# Mutating an antibody Fv against a MoaD/ThiS family protein

The binder covers a largely helical, arginine-rich surface of a MoaD/ThiS family protein from Gemmatimonadota, together with a neighboring loop and strand. The structures here are models, so every effect on binding is a prediction rather than a measurement.

Target sequence: MTTPVRVFVNERPLEVPAGATARDAVRAADRGLERRLDDGSAYLTDGRGIRLAPETPLTAGSILRVVVTARQRIEGVDAHS

Starting Fv: VH: EVKLLESGGGLVQPGGSLKLSCAASGFTFKDYEMNWVRQAPGKGLEWIGEIATNPFIINYTPSLKDKFIISRDNAKNTLYLQMIKVRSEDTALYYCVRVLQPDGQLSSWGQGTLVTVSA VL: QAVVTQESALTTSPGETVTLTCRSSTGAVTDDHSPNWVQEKPDHLFTGLIGGTSKRVPGVPARFSGSLIGDKAALTITGAQTEDEAIYFCALEYKTYDVFGGGTKLTVL

Computed backbone of the complex, before any changes:
Amino acid sequence: MTTPVRVFVNERPLEVPAGATARDAVRAADRGLERRLDDGSAYLTDGRGIRLAPETPLTAGSILRVVVTARQRIEGVDAHS
Amino acid sequence: EVKLLESGGGLVQPGGSLKLSCAASGFTFKDYEMNWVRQAPGKGLEWIGEIATNPFIINYTPSLKDKFIISRDNAKNTLYLQMIKVRSEDTALYYCVRVLQPDGQLSSWGQGTLVTVSA
Amino acid sequence: QAVVTQESALTTSPGETVTLTCRSSTGAVTDDHSPNWVQEKPDHLFTGLIGGTSKRVPGVPARFSGSLIGDKAALTITGAQTEDEAIYFCALEYKTYDVFGGGTKLTVL
Repeated sequence: MTTPVRVFVNERPLEVPAGATARDAVRAADRGLERRLDDGSAYLTDGRGIRLAPETPLTAGSILRVVVTARQRIEGVDAHS
Repeated sequence: EVKLLESGGGLVQPGGSLKLSCAASGFTFKDYEMNWVRQAPGKGLEWIGEIATNPFIINYTPSLKDKFIISRDNAKNTLYLQMIKVRSEDTALYYCVRVLQPDGQLSSWGQGTLVTVSA
Repeated sequence: QAVVTQESALTTSPGETVTLTCRSSTGAVTDDHSPNWVQEKPDHLFTGLIGGTSKRVPGVPARFSGSLIGDKAALTITGAQTEDEAIYFCALEYKTYDVFGGGTKLTVL
């Protein structure tokens, strides 16, 4: 039994289970943002702008930024970041 | 072939609780997001919530958050819906739905299990 | 709070093309709403048709297509068949949850 941890996704506070990944937190905050991580039209950073892998385990107070690329979405084609 | 079979419906008094099950077969259950959806008599569909492949990532329709608990047991290929302090407006057919990624298709549905809340 | 609106009923004939629409009370429908289309036949037989605006569920006939038209999501049936008589629901995604429309009863005469 573990205490949930408080994290932030694009400044939105939320609680996630202990051991959750950055992807899990993004999914919990916005399904569309998770999809953008998968198709390459967005990427993750920490609060300082340093890139994070979606599988990064989270700790209490983790800050995540989902940065959407400036490209128009094109079905079936990954966007450049 | 994909099969989803809901069970556990029946007559329940207002204020009672009830736990619904959905038995899944024909696919690798743990690899798929699952939804619960309901349909009140003579009405349209209402989305209740989802549970991700990580079974601790769960979202609900905001107005229903405190009324339901979604869970899954991947070892038993079973999805659950716990109903809390039911009210007459919770009378409905309850459907288990398999979701296909990445496009979120609500692909396969069970036949539903009827919950009737009657004083 | 968002309301998703569909035509209550539409009538078509075999071989005709018919388009059902899906509107959001919050504004224009976009790919971020991930429009979904579901068919209901008697008795409460639900089948997914389309998700992600335009992506057919495997096995769904090619006459069913999804798109965005103006500010709405649309389901187009090109060459309607008598077995297409059904109720069609759309669902729109609002970040963490879906909202279904009221459904469109399609009659094929």

Numbering runs sequentially along each chain, without a standard antibody scheme. Initially, the heavy chain meets target P17, D24, R27, A28 and R31, while the light chain covers target A29 through G32, R35 and R36. Each variant is built on, and compared with, the best design so far.

## Light-chain K55->Y/T96->D

This pair is predicted to destabilize the complex severely. Light-chain K55, in CDR-L2, has no lasting target contact, while T96, in CDR-L3, rests against target A29. Aspartate may suit that small nonpolar neighbor poorly, but the variant cannot be placed reliably, and neither mutation is tested alone.

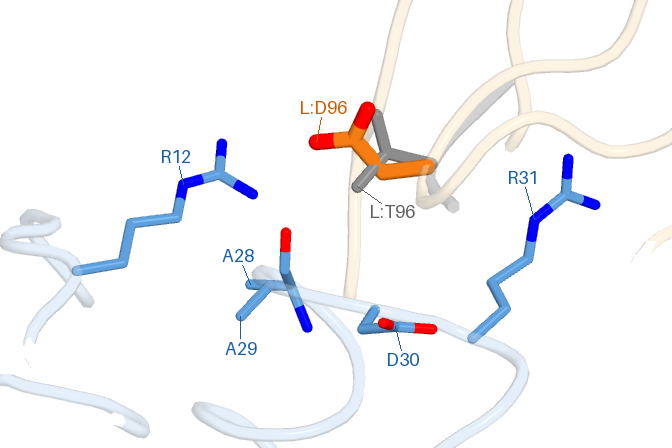
Light-chain T96->D, overlaid on the earlier pose near target A28 through R31, with the old side chain gray, the new one orange and target residues blue. These views use one predicted model apiece and draw its polar contacts as dashes; the description keeps to bonds found in a majority of the models.

## Heavy-chain N59->D

A large predicted destabilization follows from N59->D. The CDR-H2 asparagine only grazes target R27 and A28, and the aspartate variant has no dependable binding geometry. These faint contacts do not explain the loss, but a nearby arginine evidently does not guarantee that an acid will help.

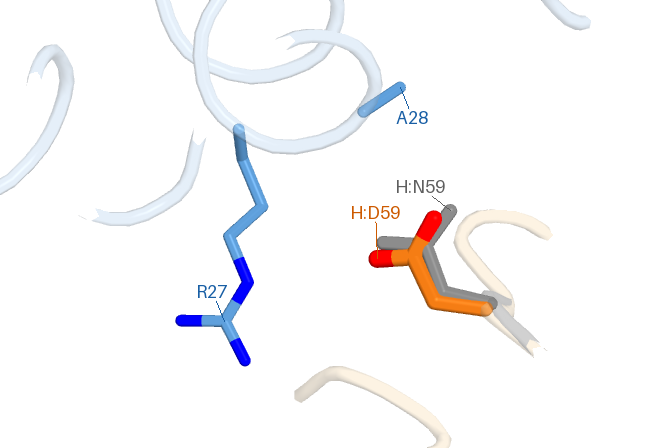
Heavy-chain N59->D, overlaid on the earlier pose beside target R27 and A28.

## Heavy-chain F56->D/L106->F

Together these mutations are predicted to destabilize the complex greatly. Heavy-chain F56, in CDR-H2, lies against target P17, while L106, in CDR-H3, makes no regular contact. The variant's position is uncertain. Aromatic rings stack well on proline, so losing F56 is a plausible cause, though L106->F may contribute.

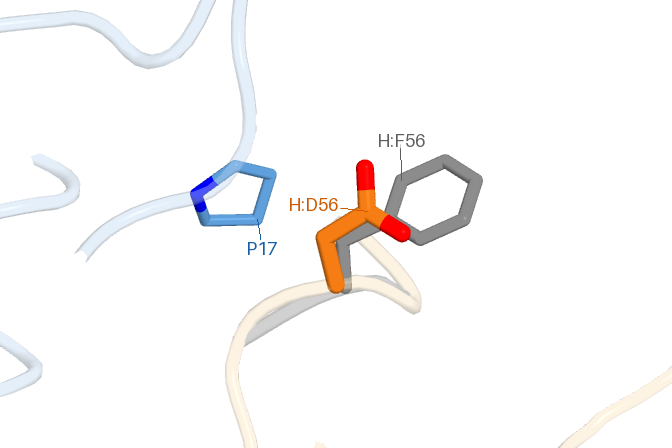
Heavy-chain F56->D, overlaid on the earlier pose next to target P17.

## Light-chain D32->P/K55->N

The complex is predicted to be less stable with this pair. Light-chain D32, in CDR-L1, forms a salt bridge with target R36, whereas proline merely brushes target R35. Position 55 has no persistent contact either way. The binder shifts, and light-chain E93 loses its hydrogen bond to the target G32 backbone. The missing salt bridge probably matters, although the mutations are not separated.

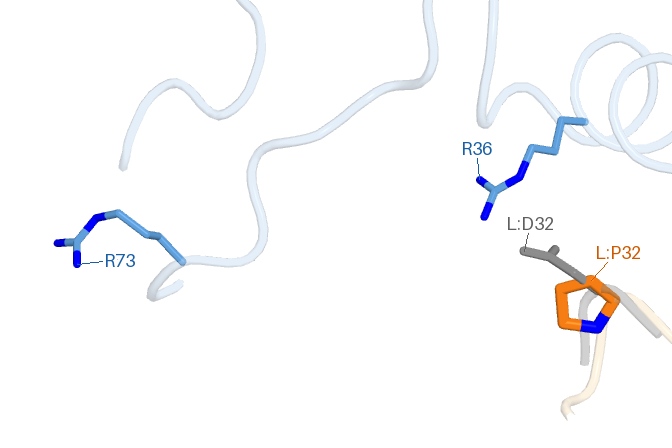
Light-chain D32->P with target R36 and R73.

## Light-chain D32->S/E93->N

This variant is predicted to destabilize the complex sharply. Light-chain D32 pairs with target R36, and E93, in CDR-L3, lies along target R31, hydrogen-bonds to the G32 backbone and pairs with R35. With both acids neutralized, no reliable arrangement emerges. Lost charge complementarity is a likely reason, but each mutation's share is unknown.

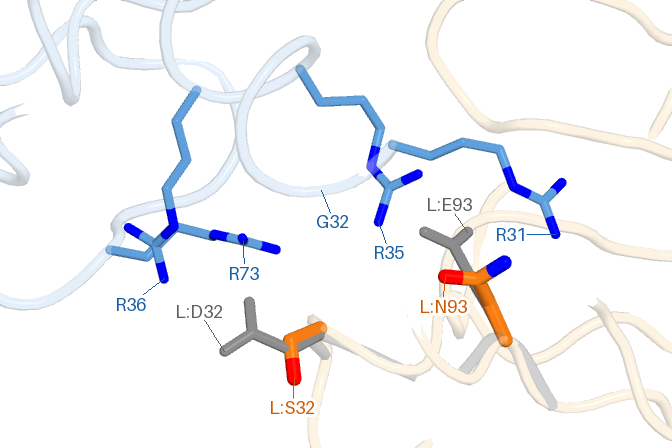
Light-chain D32->S/E93->N, overlaid on the earlier pose near target R31, G32, R35 and R36.

## Light-chain E93->D

E93->D is predicted to stabilize the complex and is carried forward. Glutamate forms a salt bridge only with target R35, while aspartate, one methylene shorter, reaches both R31 and R35 and gives up the G32 bond. Backbone hydrogen bonds also appear from light-chain D32 to target R35 and from light-chain K95 to target R31. The shorter side chain seems to place the same charge better.

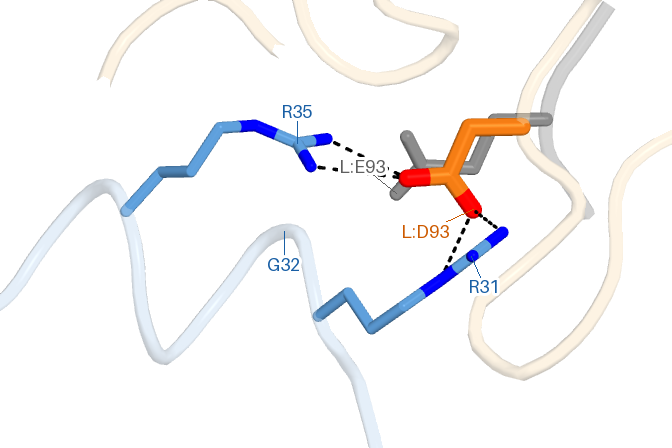
Light-chain E93->D with target R31, G32 and R35.

## Light-chain Y97->E

Glutamate at this CDR-L3 position is predicted to be strongly destabilizing. Y97 hydrogen-bonds to target R31 through its backbone, and the variant yields no trustworthy placement. Since glutamate has the same backbone atoms, that contact alone does not account for the result.

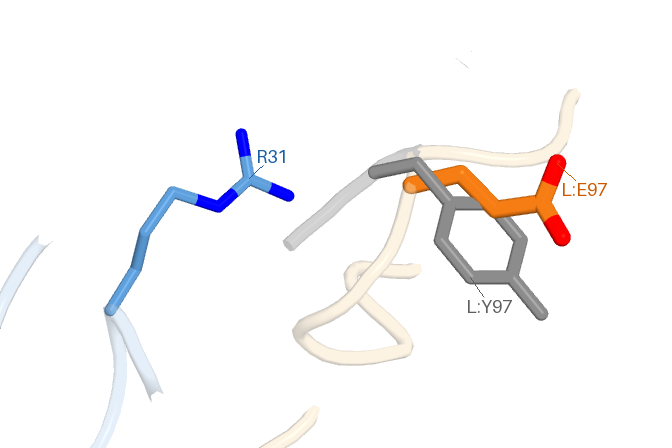
Light-chain Y97->E, overlaid on the earlier pose beside target R31.

## Light-chain T96->M

The prediction for T96->M is a large loss of stability. Threonine sits against target A29, while the methionine variant cannot be positioned with confidence. Given the earlier variant containing aspartate, this site may need threonine's compact, branched shape, which extra nonpolar bulk does not replace.

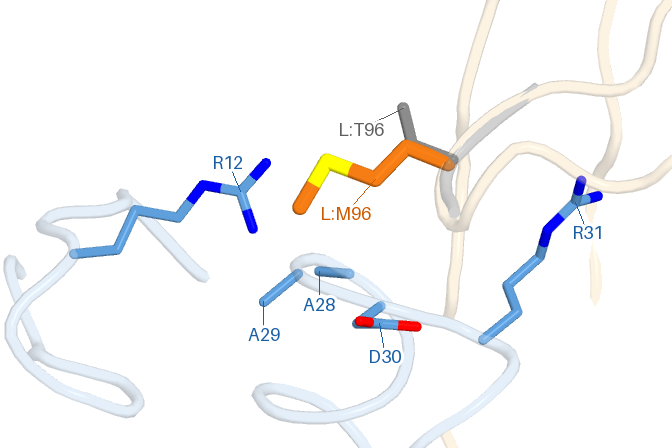
Light-chain T96->M, overlaid on the earlier pose near target A28 through R31.

## Light-chain Y97->V

Valine here is predicted to destabilize the complex markedly. It retains the backbone hydrogen bond to target R31, but heavy-chain A52 loses its packing against target R27. This effect on the other chain suggests that the tyrosine ring helps hold the binding loops in shape.

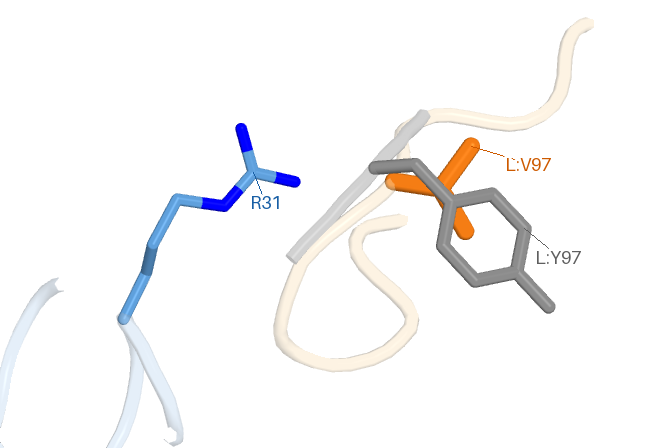
Light-chain Y97->V with target R31.

## Heavy-chain F56->D with light-chain D93->A

Predicted stability falls steeply with this combination. It removes both the heavy-chain ring that covers target P17 and the light-chain carboxylate that bridges target R31 and R35, leaving the binder's placement unresolved. Either loss could be responsible.

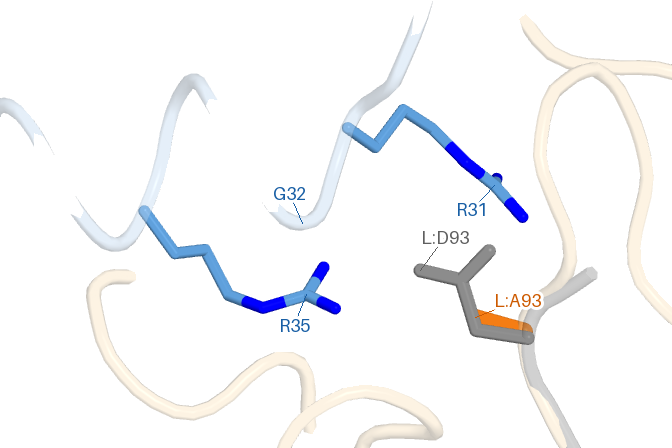
Light-chain D93->A, overlaid on the earlier pose near target R31, G32 and R35.

## Light-chain D93->Y/Y97->T

These CDR-L3 mutations are predicted to destabilize the complex heavily. Tyrosine cannot reproduce the salt bridges from D93 to target R31 and R35, and threonine removes the ring from the residue whose backbone bonds to R31. No dependable pose remains, and both mutations may contribute.

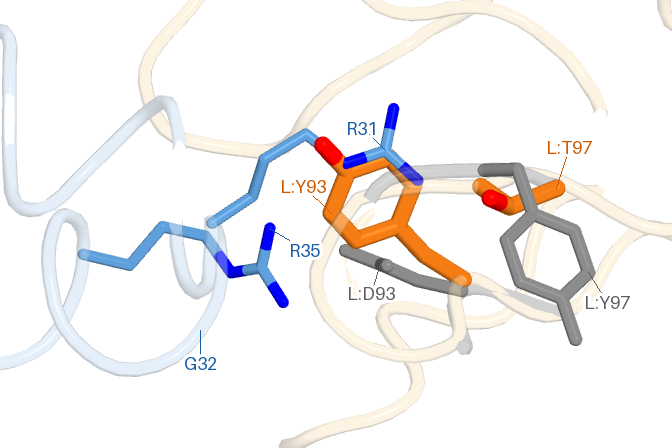
Light-chain D93->Y/Y97->T, overlaid on the earlier pose near target R31, G32 and R35.

## Light-chain S34->N

With S34->N the complex is predicted to gain stability, and the mutation joins E93->D in the best design so far. The CDR-L1 serine scarcely reaches target R35, whereas asparagine packs against it. The somewhat larger side chain probably fills space beside the arginine while staying polar.

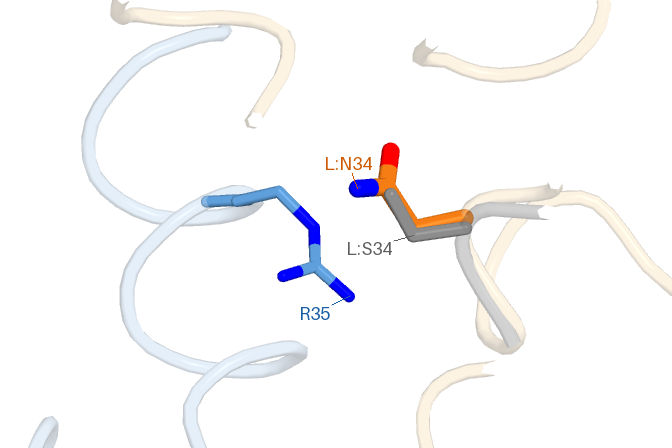
Light-chain S34->N with target R35.

## Light-chain Y97->R

Arginine is predicted to destabilize the complex drastically. The tyrosine's backbone bonds to target R31, but the variant has no well-defined binding mode. Charge repulsion is possible, yet glutamate and valine also fare badly, so loss of the ring is the simpler inference.

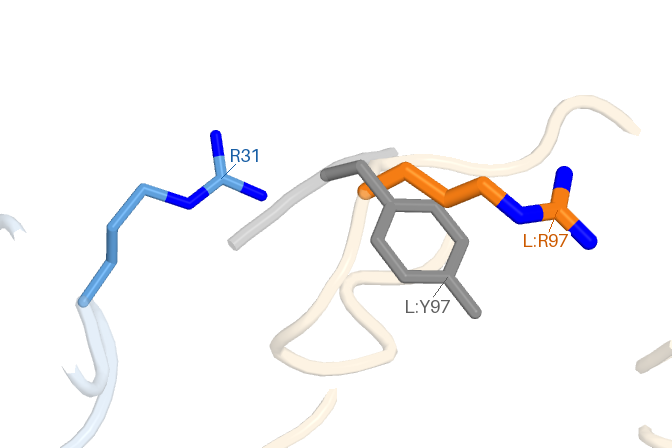
Light-chain Y97->R, overlaid on the earlier pose beside target R31.

## Heavy-chain T53->K/I58->K

This CDR-H2 pair is predicted to stabilize the complex, and both lysines are kept. Neither position holds a steady contact with the target before or after mutation. The contacts therefore offer no explanation, and neither lysine can be credited individually.

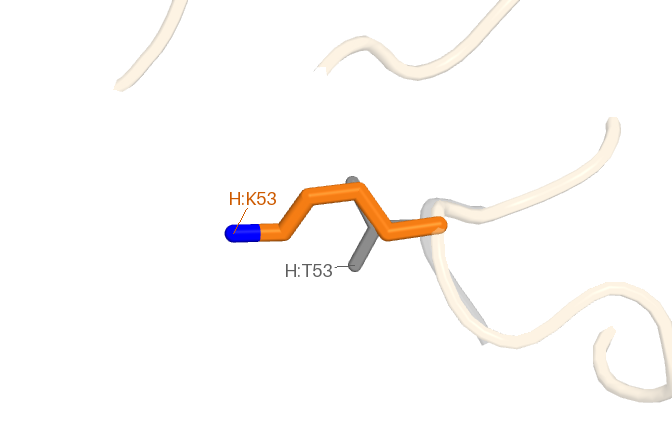
Heavy-chain T53->K, with no target residue close enough to be drawn.

## Heavy-chain N54->A

N54->A is predicted to leave stability essentially unchanged and is not adopted. Alanine drops the CDR-H2 hydrogen bond to target D24, and heavy-chain F56 loses contact with target P17. Meanwhile, heavy-chain P55 settles against target A20 and D24, and heavy-chain I57 against target A28. The new packing may offset the losses.

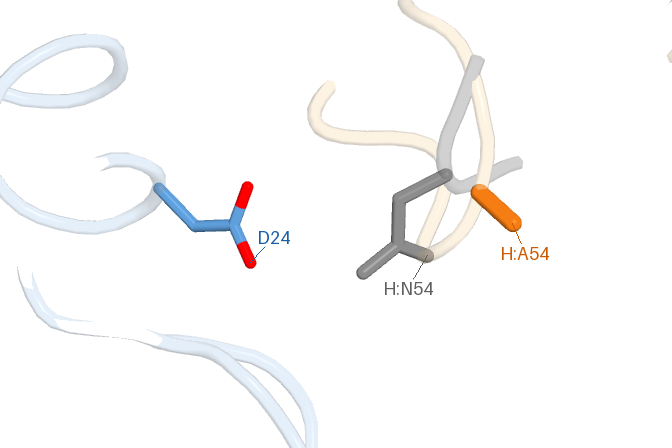
Heavy-chain N54->A with target D24.

## Light-chain D93->S

Serine at position 93 is predicted to destabilize the complex. A hydrogen bond to target R31 replaces the salt bridges to R31 and R35. This single mutation supports the inference that the negative charge matters, and that a small polar group only partly substitutes for it.

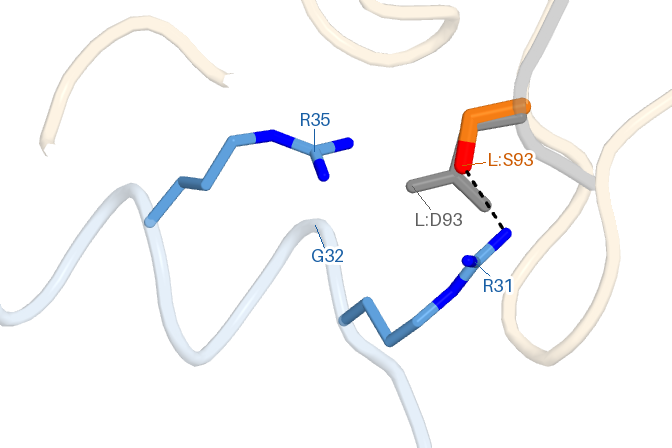
Light-chain D93->S with target R31, G32 and R35.

## Heavy-chain Y32->S

Predicted stability stays about level with Y32->S, so the tyrosine remains. Neither side chain at this CDR-H1 position engages the target consistently, which fits the neutral outcome.

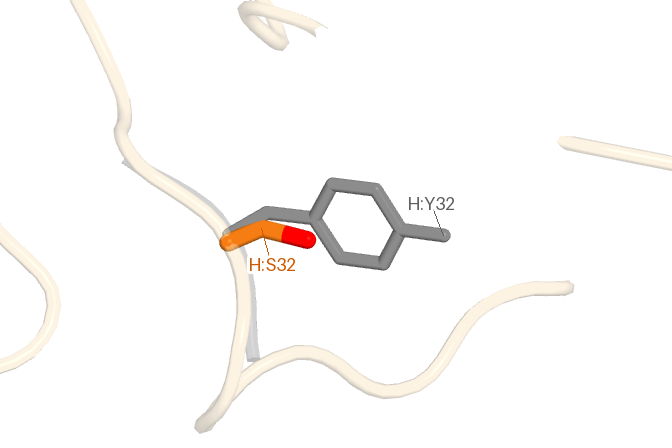
Heavy-chain Y32->S, with no target residue near enough to be shown.

## The resulting design

The best design overall combines light-chain S34->N/E93->D with heavy-chain T53->K/I58->K. Its complex is predicted to be far more stable than the starting one, and its interface is modeled with confidence.

Final Fv: VH: EVKLLESGGGLVQPGGSLKLSCAASGFTFKDYEMNWVRQAPGKGLEWIGEIAKNPFIKNYTPSLKDKFIISRDNAKNTLYLQMIKVRSEDTALYYCVRVLQPDGQLSSWGQGTLVTVSA VL: QAVVTQESALTTSPGETVTLTCRSSTGAVTDDHNPNWVQEKPDHLFTGLIGGTSKRVPGVPARFSGSLIGDKAALTITGAQTEDEAIYFCALDYKTYDVFGGGTKLTVL

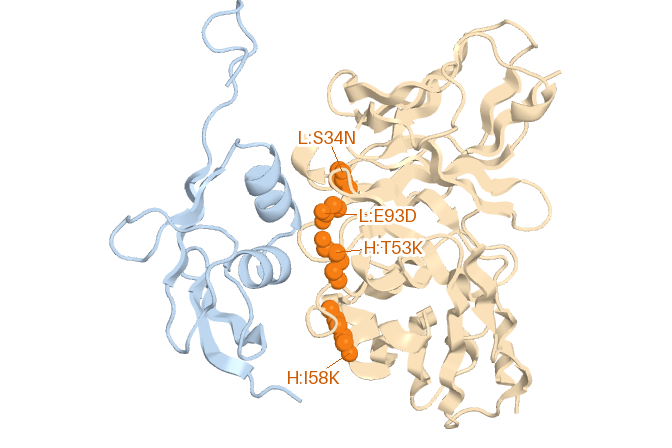
The whole final complex, with the target pale blue, the binder pale orange and side chains that differ from the start as orange spheres.

## What this target wants from a binder

The predictions favor well-placed acids facing the target's arginines. Heavy-chain E33 and E50 pair with target R27, heavy-chain E50 and light-chain D98 with R31, and light-chain D32 with R36. At light-chain 93, aspartate bridges target R31 and R35 and outperforms both glutamate and serine. Asparagine at light-chain 34 adds packing against R35.

Shape matters around these charges. The models favor keeping compact T96 and aromatic Y97 in the light-chain loop that, through K95 and Y97, makes backbone hydrogen bonds to target R31. Nonpolar heavy-chain F56 and I57 cover target P17, although F56 is never mutated alone. Heavy-chain Y32 and N54 tolerate the smaller residues tried, and the lysines at heavy-chain 53 and 58 are favored as a pair for reasons that remain unclear.

The predictions argue against neutralizing the light-chain acids at 32 and 93, lengthening light-chain T96 or removing the Y97 ring. They also discourage adding acids simply because the target surface is basic, since aspartate at heavy-chain 59 and glutamate at light-chain 97 are each predicted to destabilize the complex severely.